The target is a bacterial Pleckstrin homology domain-containing protein from Lactobacillaceae.

Target sequence: MYNQITITPTELIVSPAGLDRLWAMKGAIRVPWRHVTGIFRDQGAFEERKGFRLPGTAIPGLYYAGSFFYDGQRRFYNVRRNSPIVVITLINEGYDRLILSVENPATVIERVTGHLLNEA

Starting minibinder sequence: FFELNFTFYFGSEEDRERFREELRETVRELRERGVSEELIEAVREEFEFVEEIAEEYPDEGVTANLDFRFPQ

Folding the sequences together gives this model.
């Protein structure tokens, strides 16, 4: 199961897999493009220290889904081991980073980067 | 709101049977509490996804932590 990323003229929309849409967040994460500061592939994010875990799902070493608080930042993880992982960096949002397993990381990065360049 | 918190170990078929039984019991409890069928389906989907992941790594003896929070 992979996260769904939808690109509109005004917003980046992330529809997380699983329950995160039901208890900690409103269904999807919607971010105006001016609040998106970057995107990059980062396979090391799966192994990184994540900090304090809020309600969600964890299978240590295999799967992490939900909100984590680390080093003054709120981060949203929805990642599987051995999957392509992208990190989306944000400002002025409830999360500082979204860390997501995606099916086609190169495609997602190209589309998001294209919108960031057009926003300028 | 209220929370349901689970820790499951997957090391055998008996563990998988216990996990499936717990899902059935959880669905029953959520219905008794008046939780919407939409939220119940999301819980079922998460349980199924966890089982799918555990099946991909059957020799690792995985532990899964599921923490659900429901609005009142």
């Amino acid at each position: 199961m992979y996260n769904q990323i939808t690109i509109t003229p005004t917003e980046l929309i992330v529809s997380p897999a699983g329950l995160d849409r039901l208890w900690a967040m409103k269904g999807a994460i919607r971010v105006p493009w001016r609040h998106v500061t970057g995107i990059f592939r980062d396979q090391g994010a799966f192994e990184e220290r994540k900090g304090f875990r809020l309600p969600g799902t964890a299978i240590p070493g295999l799967y992490y889904a939900g909100s984590f608080f680390y080093d003054g930042q709120r981060r949203f993880y929805n990642v599987r081991r051995n999957s392509p992982i992208v990190v989306i960096t944000l400002i002025n949002e409830g999360y500082d980073r979204l860390i997501l397993s995606v099916e086609n990381p190169a495609t997602v990065i190209e589309r998001v980067t294209g919108h960031l360049l057009n926003e300028a | 709101f209220f929370e349901l918190n689970f820790t499951f170990y997957f090391g055998s078929e008996e563990d998988r049977e216990r996990f499936r039984e717990e899902l059935r019991e959880t669905v029953r409890e959520l219905r008794e509490r008046g939780v919407s069928e939409e939220l119940i389906e999301a819980v079922r989907e998460e349980f199924e996804f966890v089982e799918e992941i555990a099946e991909e790594y059957p020799d690792e003896g995985v532990t899964a932590n599921l923490d659900f929070r429901f609005p009142q």

Every structure and binding verdict here comes from computation rather than experiment.

Introduced into the starting binder, I53W is a predicted setback for binding. I53, on the binder's second helix, nestles against target I59, L62 and Y63. The mutant cannot be placed reliably on the target, perhaps because tryptophan is too bulky for this hydrophobic patch.

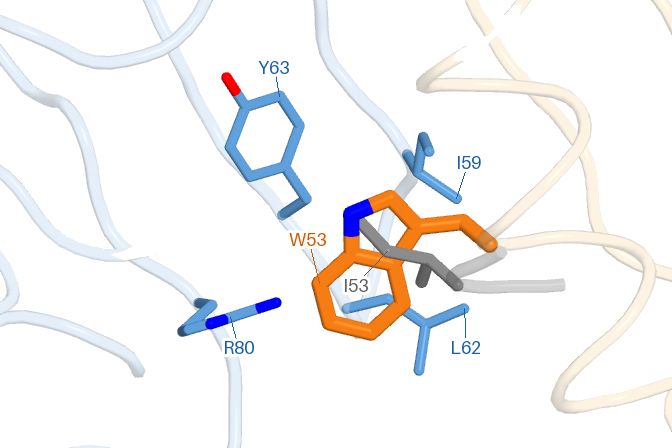
I53W with target I59, L62, Y63 and R80, showing the old side chain in gray, the new in orange and the target's residues in blue. In every panel, a dashed line is a polar contact in that particular model; only those that persist from model to model count as bonds in the text.

N65P sends predicted binding sharply downward. N65, on the binder's second strand, makes a backbone hydrogen bond with target A58, and the mutant has no dependable pose. Proline lacks an amide hydrogen and probably disrupts the strand pairing.

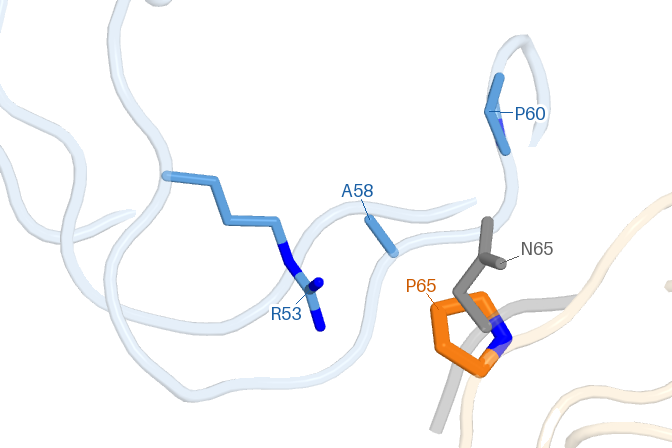
N65P with target R53, A58 and P60.

Against the starting design, still the current lead, A64L is predicted to bind far worse. The methyl group of A64 rests on target I59, whereas the leucine mutant finds no convincing fit. There is likely little room at this strand position.

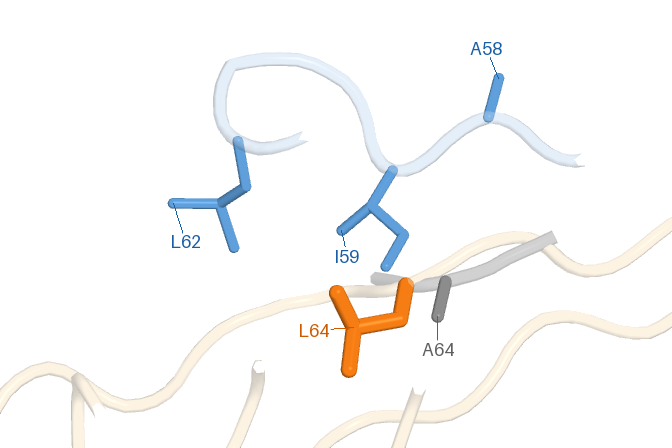
A64L with target A58, I59 and L62.

Y57L is a setback for modelled binding. Y57, in the loop after the helix, lies against target L62 and R81. Leucine keeps neither contact, and the salt bridge from binder E60 to target R81 goes too. The aromatic ring seems to provide reach that leucine lacks.

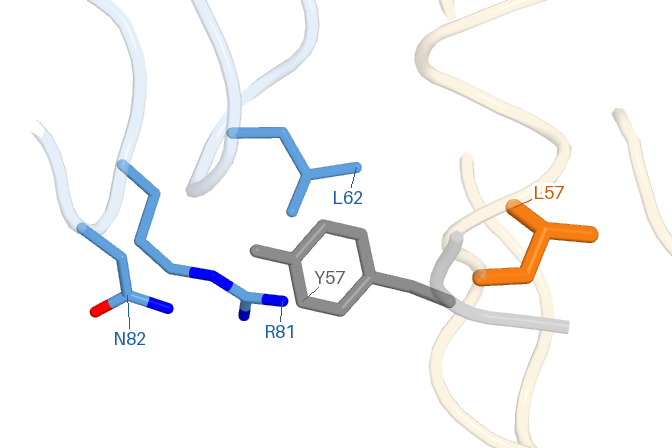
Y57L with target L62, R81 and N82.

For A42I+T63A+R69N+P71W, predicted binding moves downward. In the current lead, A42 touches target L22 and R69 touches target P55, while binder T63 and P71 only graze the surface. The mutant's placement is uncertain, and no single change can be blamed.

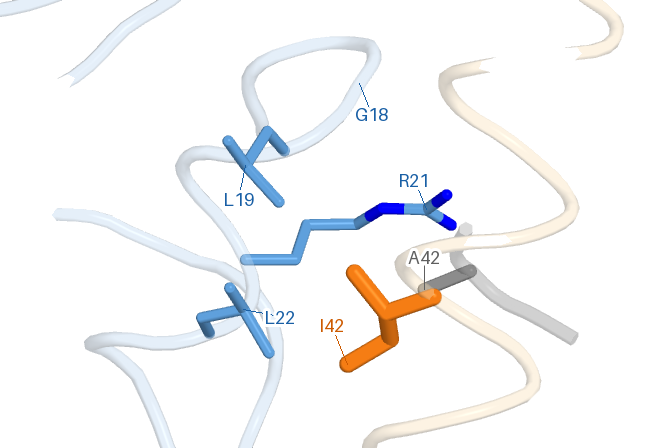
A42I with target G18, L19, R21 and L22.

Compared with the current lead, E56Q+D67P is expected to bind far worse. E56 forms a salt bridge with target R80. D67 forms one with target R53, touches P55 and hydrogen-bonds backbone to backbone with G56. No reliable complex emerges for the mutant. Another proline in the pairing strand is the likelier cause, though neither change is tested alone.

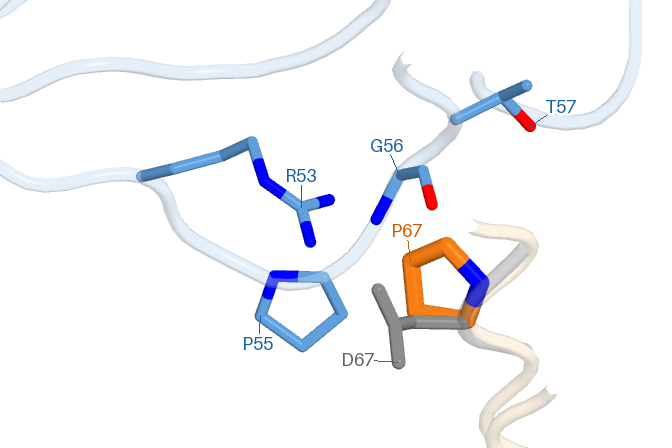
D67P, laid onto the earlier design's pose, with target R53, P55, G56 and T57.

I53L is neutral for predicted binding. Leucine still meets target I59 and Y63 but lets go of L62, and binder A42 loses its contact with target L22. Unlike tryptophan, an aliphatic residue of the same size appears acceptable here. The current lead keeps I53.

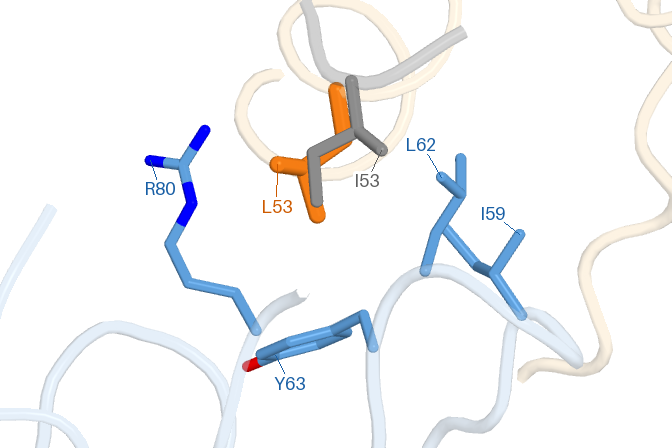
I53L with target I59, L62, Y63 and R80.

D67S leaves computed binding about where it was and is not kept. Serine gives up the salt bridge to target R53 but preserves the P55 contact and the backbone bond to G56. Binder L39 also slips off target L22. Position 67 seems to matter more for its backbone than for its charge.

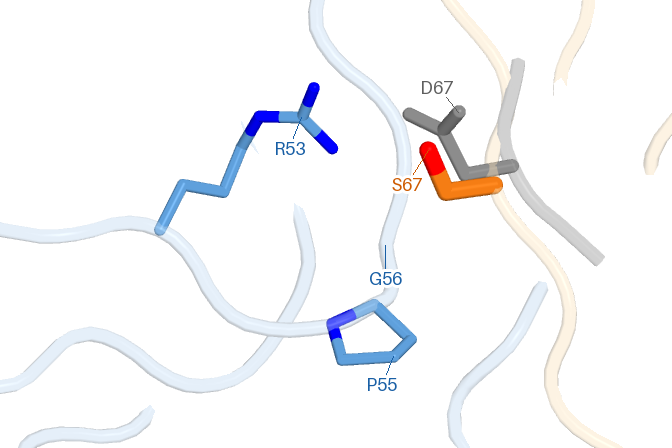
D67S with target R53, P55 and G56.

E60Q is predicted to bind about as well as the current lead, which stays unchanged. Glutamine loses this loop position's salt bridge to target R81 and makes no lasting contact instead. This suggests that Y57L suffers mainly from losing the tyrosine, rather than from losing this bridge.

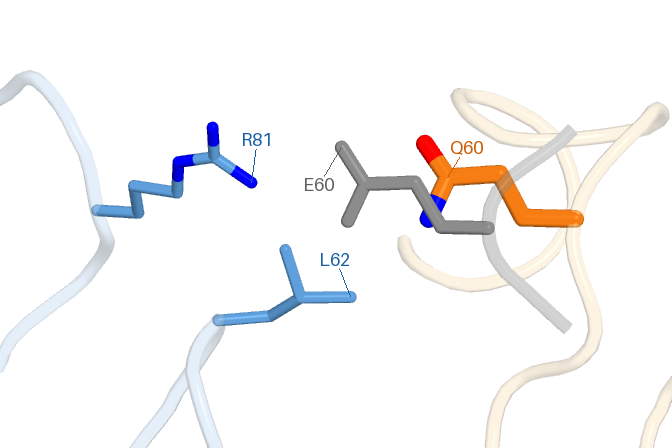
E60Q with target L62 and R81.

F49I is a predicted improvement for binding and becomes the current lead. On the helix, F49 contacts target M1 and Y63, and isoleucine keeps both while adding A17. Target R80 also gains a salt bridge with binder E52 and a contact with binder I53. The smaller, branched side chain may let the helix settle more snugly.

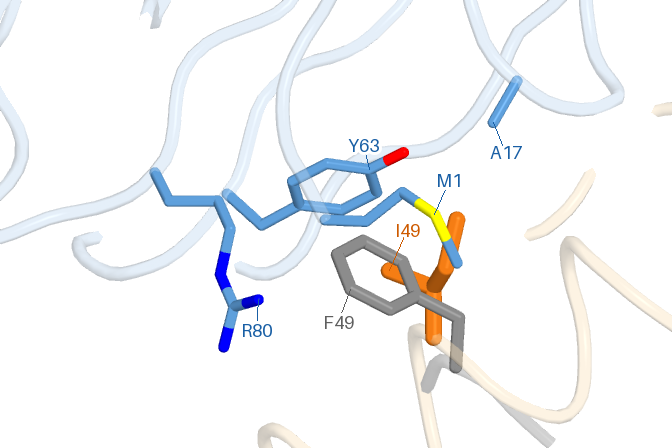
F49I with target M1, A17, Y63 and R80.

With E46F, predicted binding falls steeply. In the current lead, E46 reaches from the helix to hydrogen-bond with target T57 and Y63. Phenylalanine cannot make those bonds, which may be why the mutant has no well-defined position on the target.

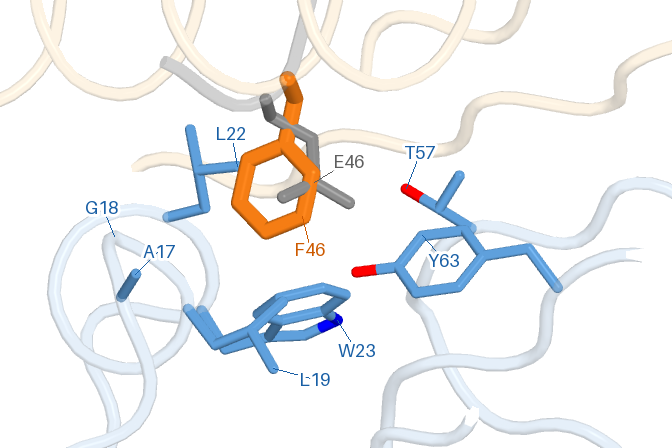
E46F with target A17, G18, L19, L22, W23, T57 and Y63.

Set against the current lead, E46V+V50M+D67N+R69P is computed to bind far worse. It alters E46, the partner of target T57 and Y63; V50, which rests on target I59; D67, which pairs with target R53; and R69, now only brushing the target. The resulting pose is unreliable. Lost hydrogen bonds and a strand proline are both plausible causes, but their effects cannot be separated.

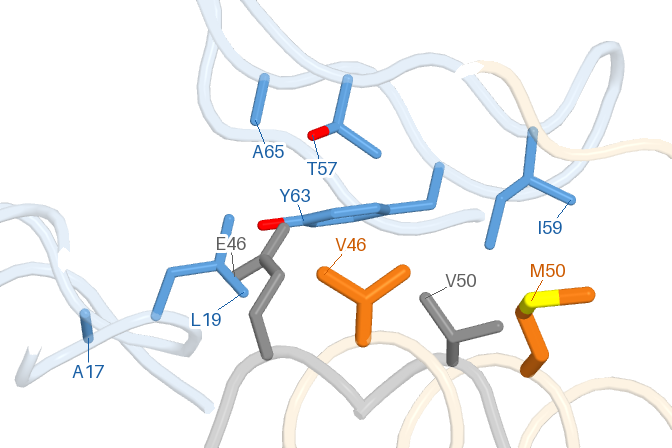
E46V+V50M with target A17, L19, T57, I59, Y63 and A65.

A42H+G61K+T63V+L66M improves predicted binding, and all four changes are carried forward. Helix position 42 trades contact with target L22 for R21. Loop position 61 still has no stable contact, and V63, like the threonine before it, only skims target A58, I59 and P60. Binder L66 rests on target T57, whereas methionine merely grazes G56 and T57. The bridge from binder E52 to target R80 is lost. These contacts do not explain the gain, and no one change can be credited.

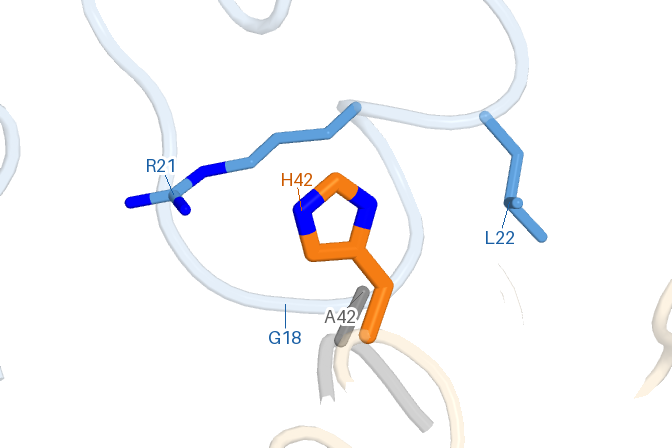
A42H with target G18, R21 and L22.

M66N takes modelled binding downward and is dropped. Both side chains make only glancing contact with target G56 and T57, so the interface offers no clear reason. A hydrophobic residue here may help hold the strand against the binder's own core.

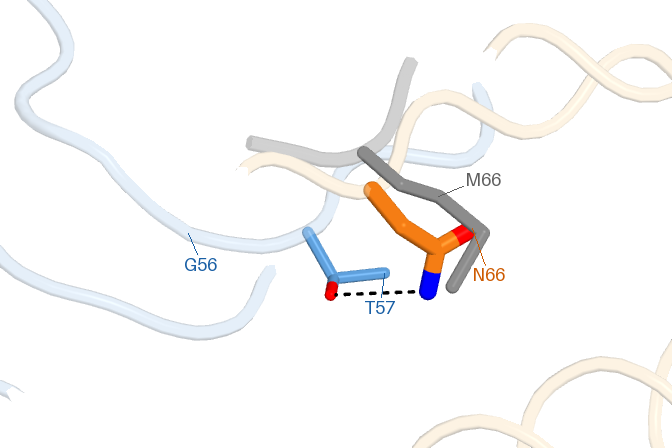
M66N with target G56 and T57.

E45A+N65F is predicted to bind better than the current lead and replaces it. On the helix, E45 touches target G18, while alanine just brushes L19. On the strand, F65 retains the backbone bond to target A58 and adds packing against R53 and P60. An aromatic ring suits arginine and proline surfaces and, unlike the earlier proline, leaves the pairing intact. It may account for the gain, but the two changes are not tested separately.

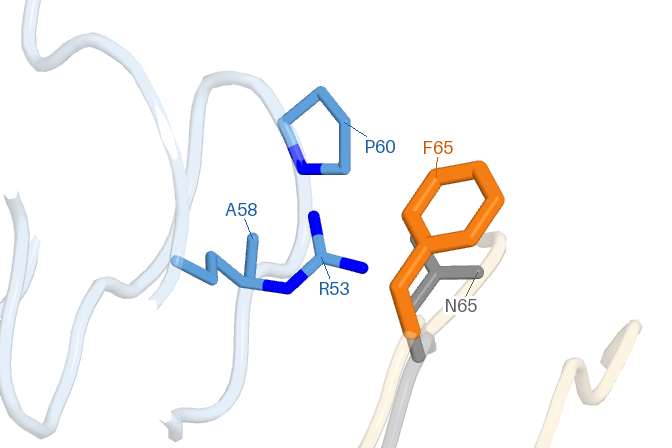
N65F with target R53, A58 and P60.

Introduced into this newer lead, E46F is a setback for predicted binding. The glutamate's hydrogen bonds to target T57 and Y63 give way to faint contacts with target T57, Y63 and A65. A new salt bridge between binder E48 and target R21 does not make up the difference. These hydroxyl-bearing target residues apparently prefer a polar partner.

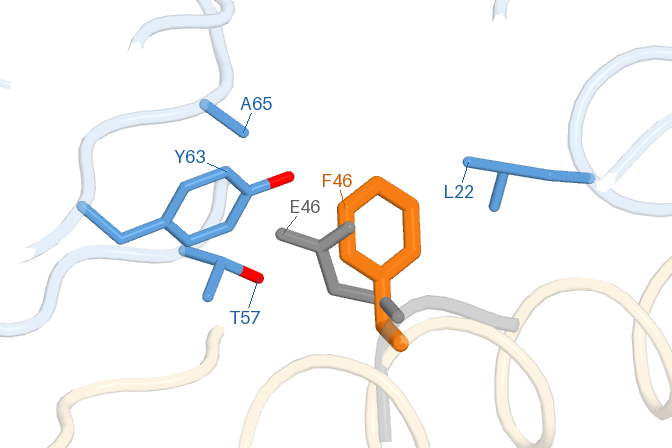
E46F with target L22, T57, Y63 and A65.

E38W moves predicted binding upward and is kept. E38, early in the second helix, lies against target W23 and K26. Tryptophan spreads over target L22, M25, K26 and G27 and hydrogen-bonds to the L22 backbone. Elsewhere, binder E48 gains a salt bridge with target R21, and binder D67 now also leans on target R53. The indole probably suits this site because it combines a broad nonpolar face with a hydrogen-bond donor.

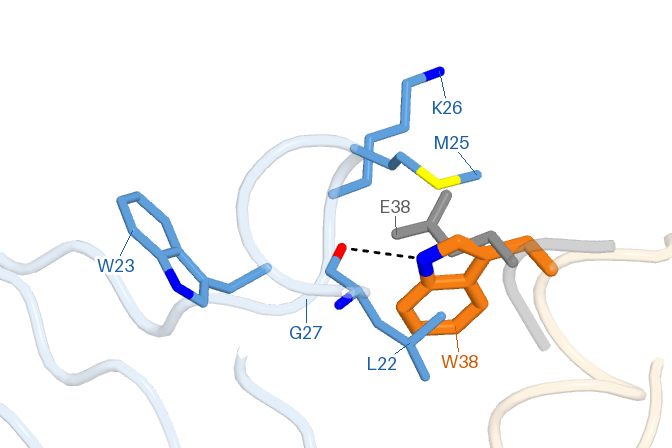
E38W with target L22, W23, M25, K26 and G27.

The best design overall carries E38W+A42H+E45A+F49I+G61K+T63V+N65F+L66M. It is predicted to bind far better than the starting binder, and its interface is modelled with confidence.

Final sequence: FFELNFTFYFGSEEDRERFREELRETVRELRERGVSEWLIEHVRAEFEIVEEIAEEYPDEKVVAFMDFRFPQ

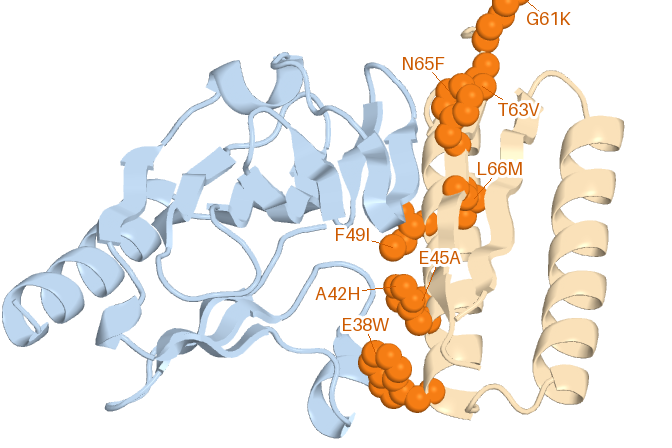
The whole final complex, with the target in pale blue, the binder in pale orange and the side chains that differ from the start as orange spheres.

The predictions favor a binder that pairs a strand with the target and lays a helix alongside. On the strand, the backbones of positions 65 and 67 bond to target A58 and G56, and every mutant with proline in this strand fares far worse. Position 64 does better small, and position 66 does better with methionine than asparagine. An aromatic ring at 65, over target R53 and P60, is part of a favorable pair of changes.

On the helix, the predictions favor tryptophan at 38 against the target stretch from L22 to G27, and glutamate at 46 to hydrogen-bond with target T57 and Y63. Medium aliphatic side chains suit 49 and 53, around target Y63 and I59, and the following loop does better with tyrosine than leucine at 57, against target L62 and R81. The salt bridges from binder E60 and D67 can each be given up at little predicted cost. The changes to avoid are strand prolines, added bulk at 53 or 64, and a hydrophobic replacement for E46.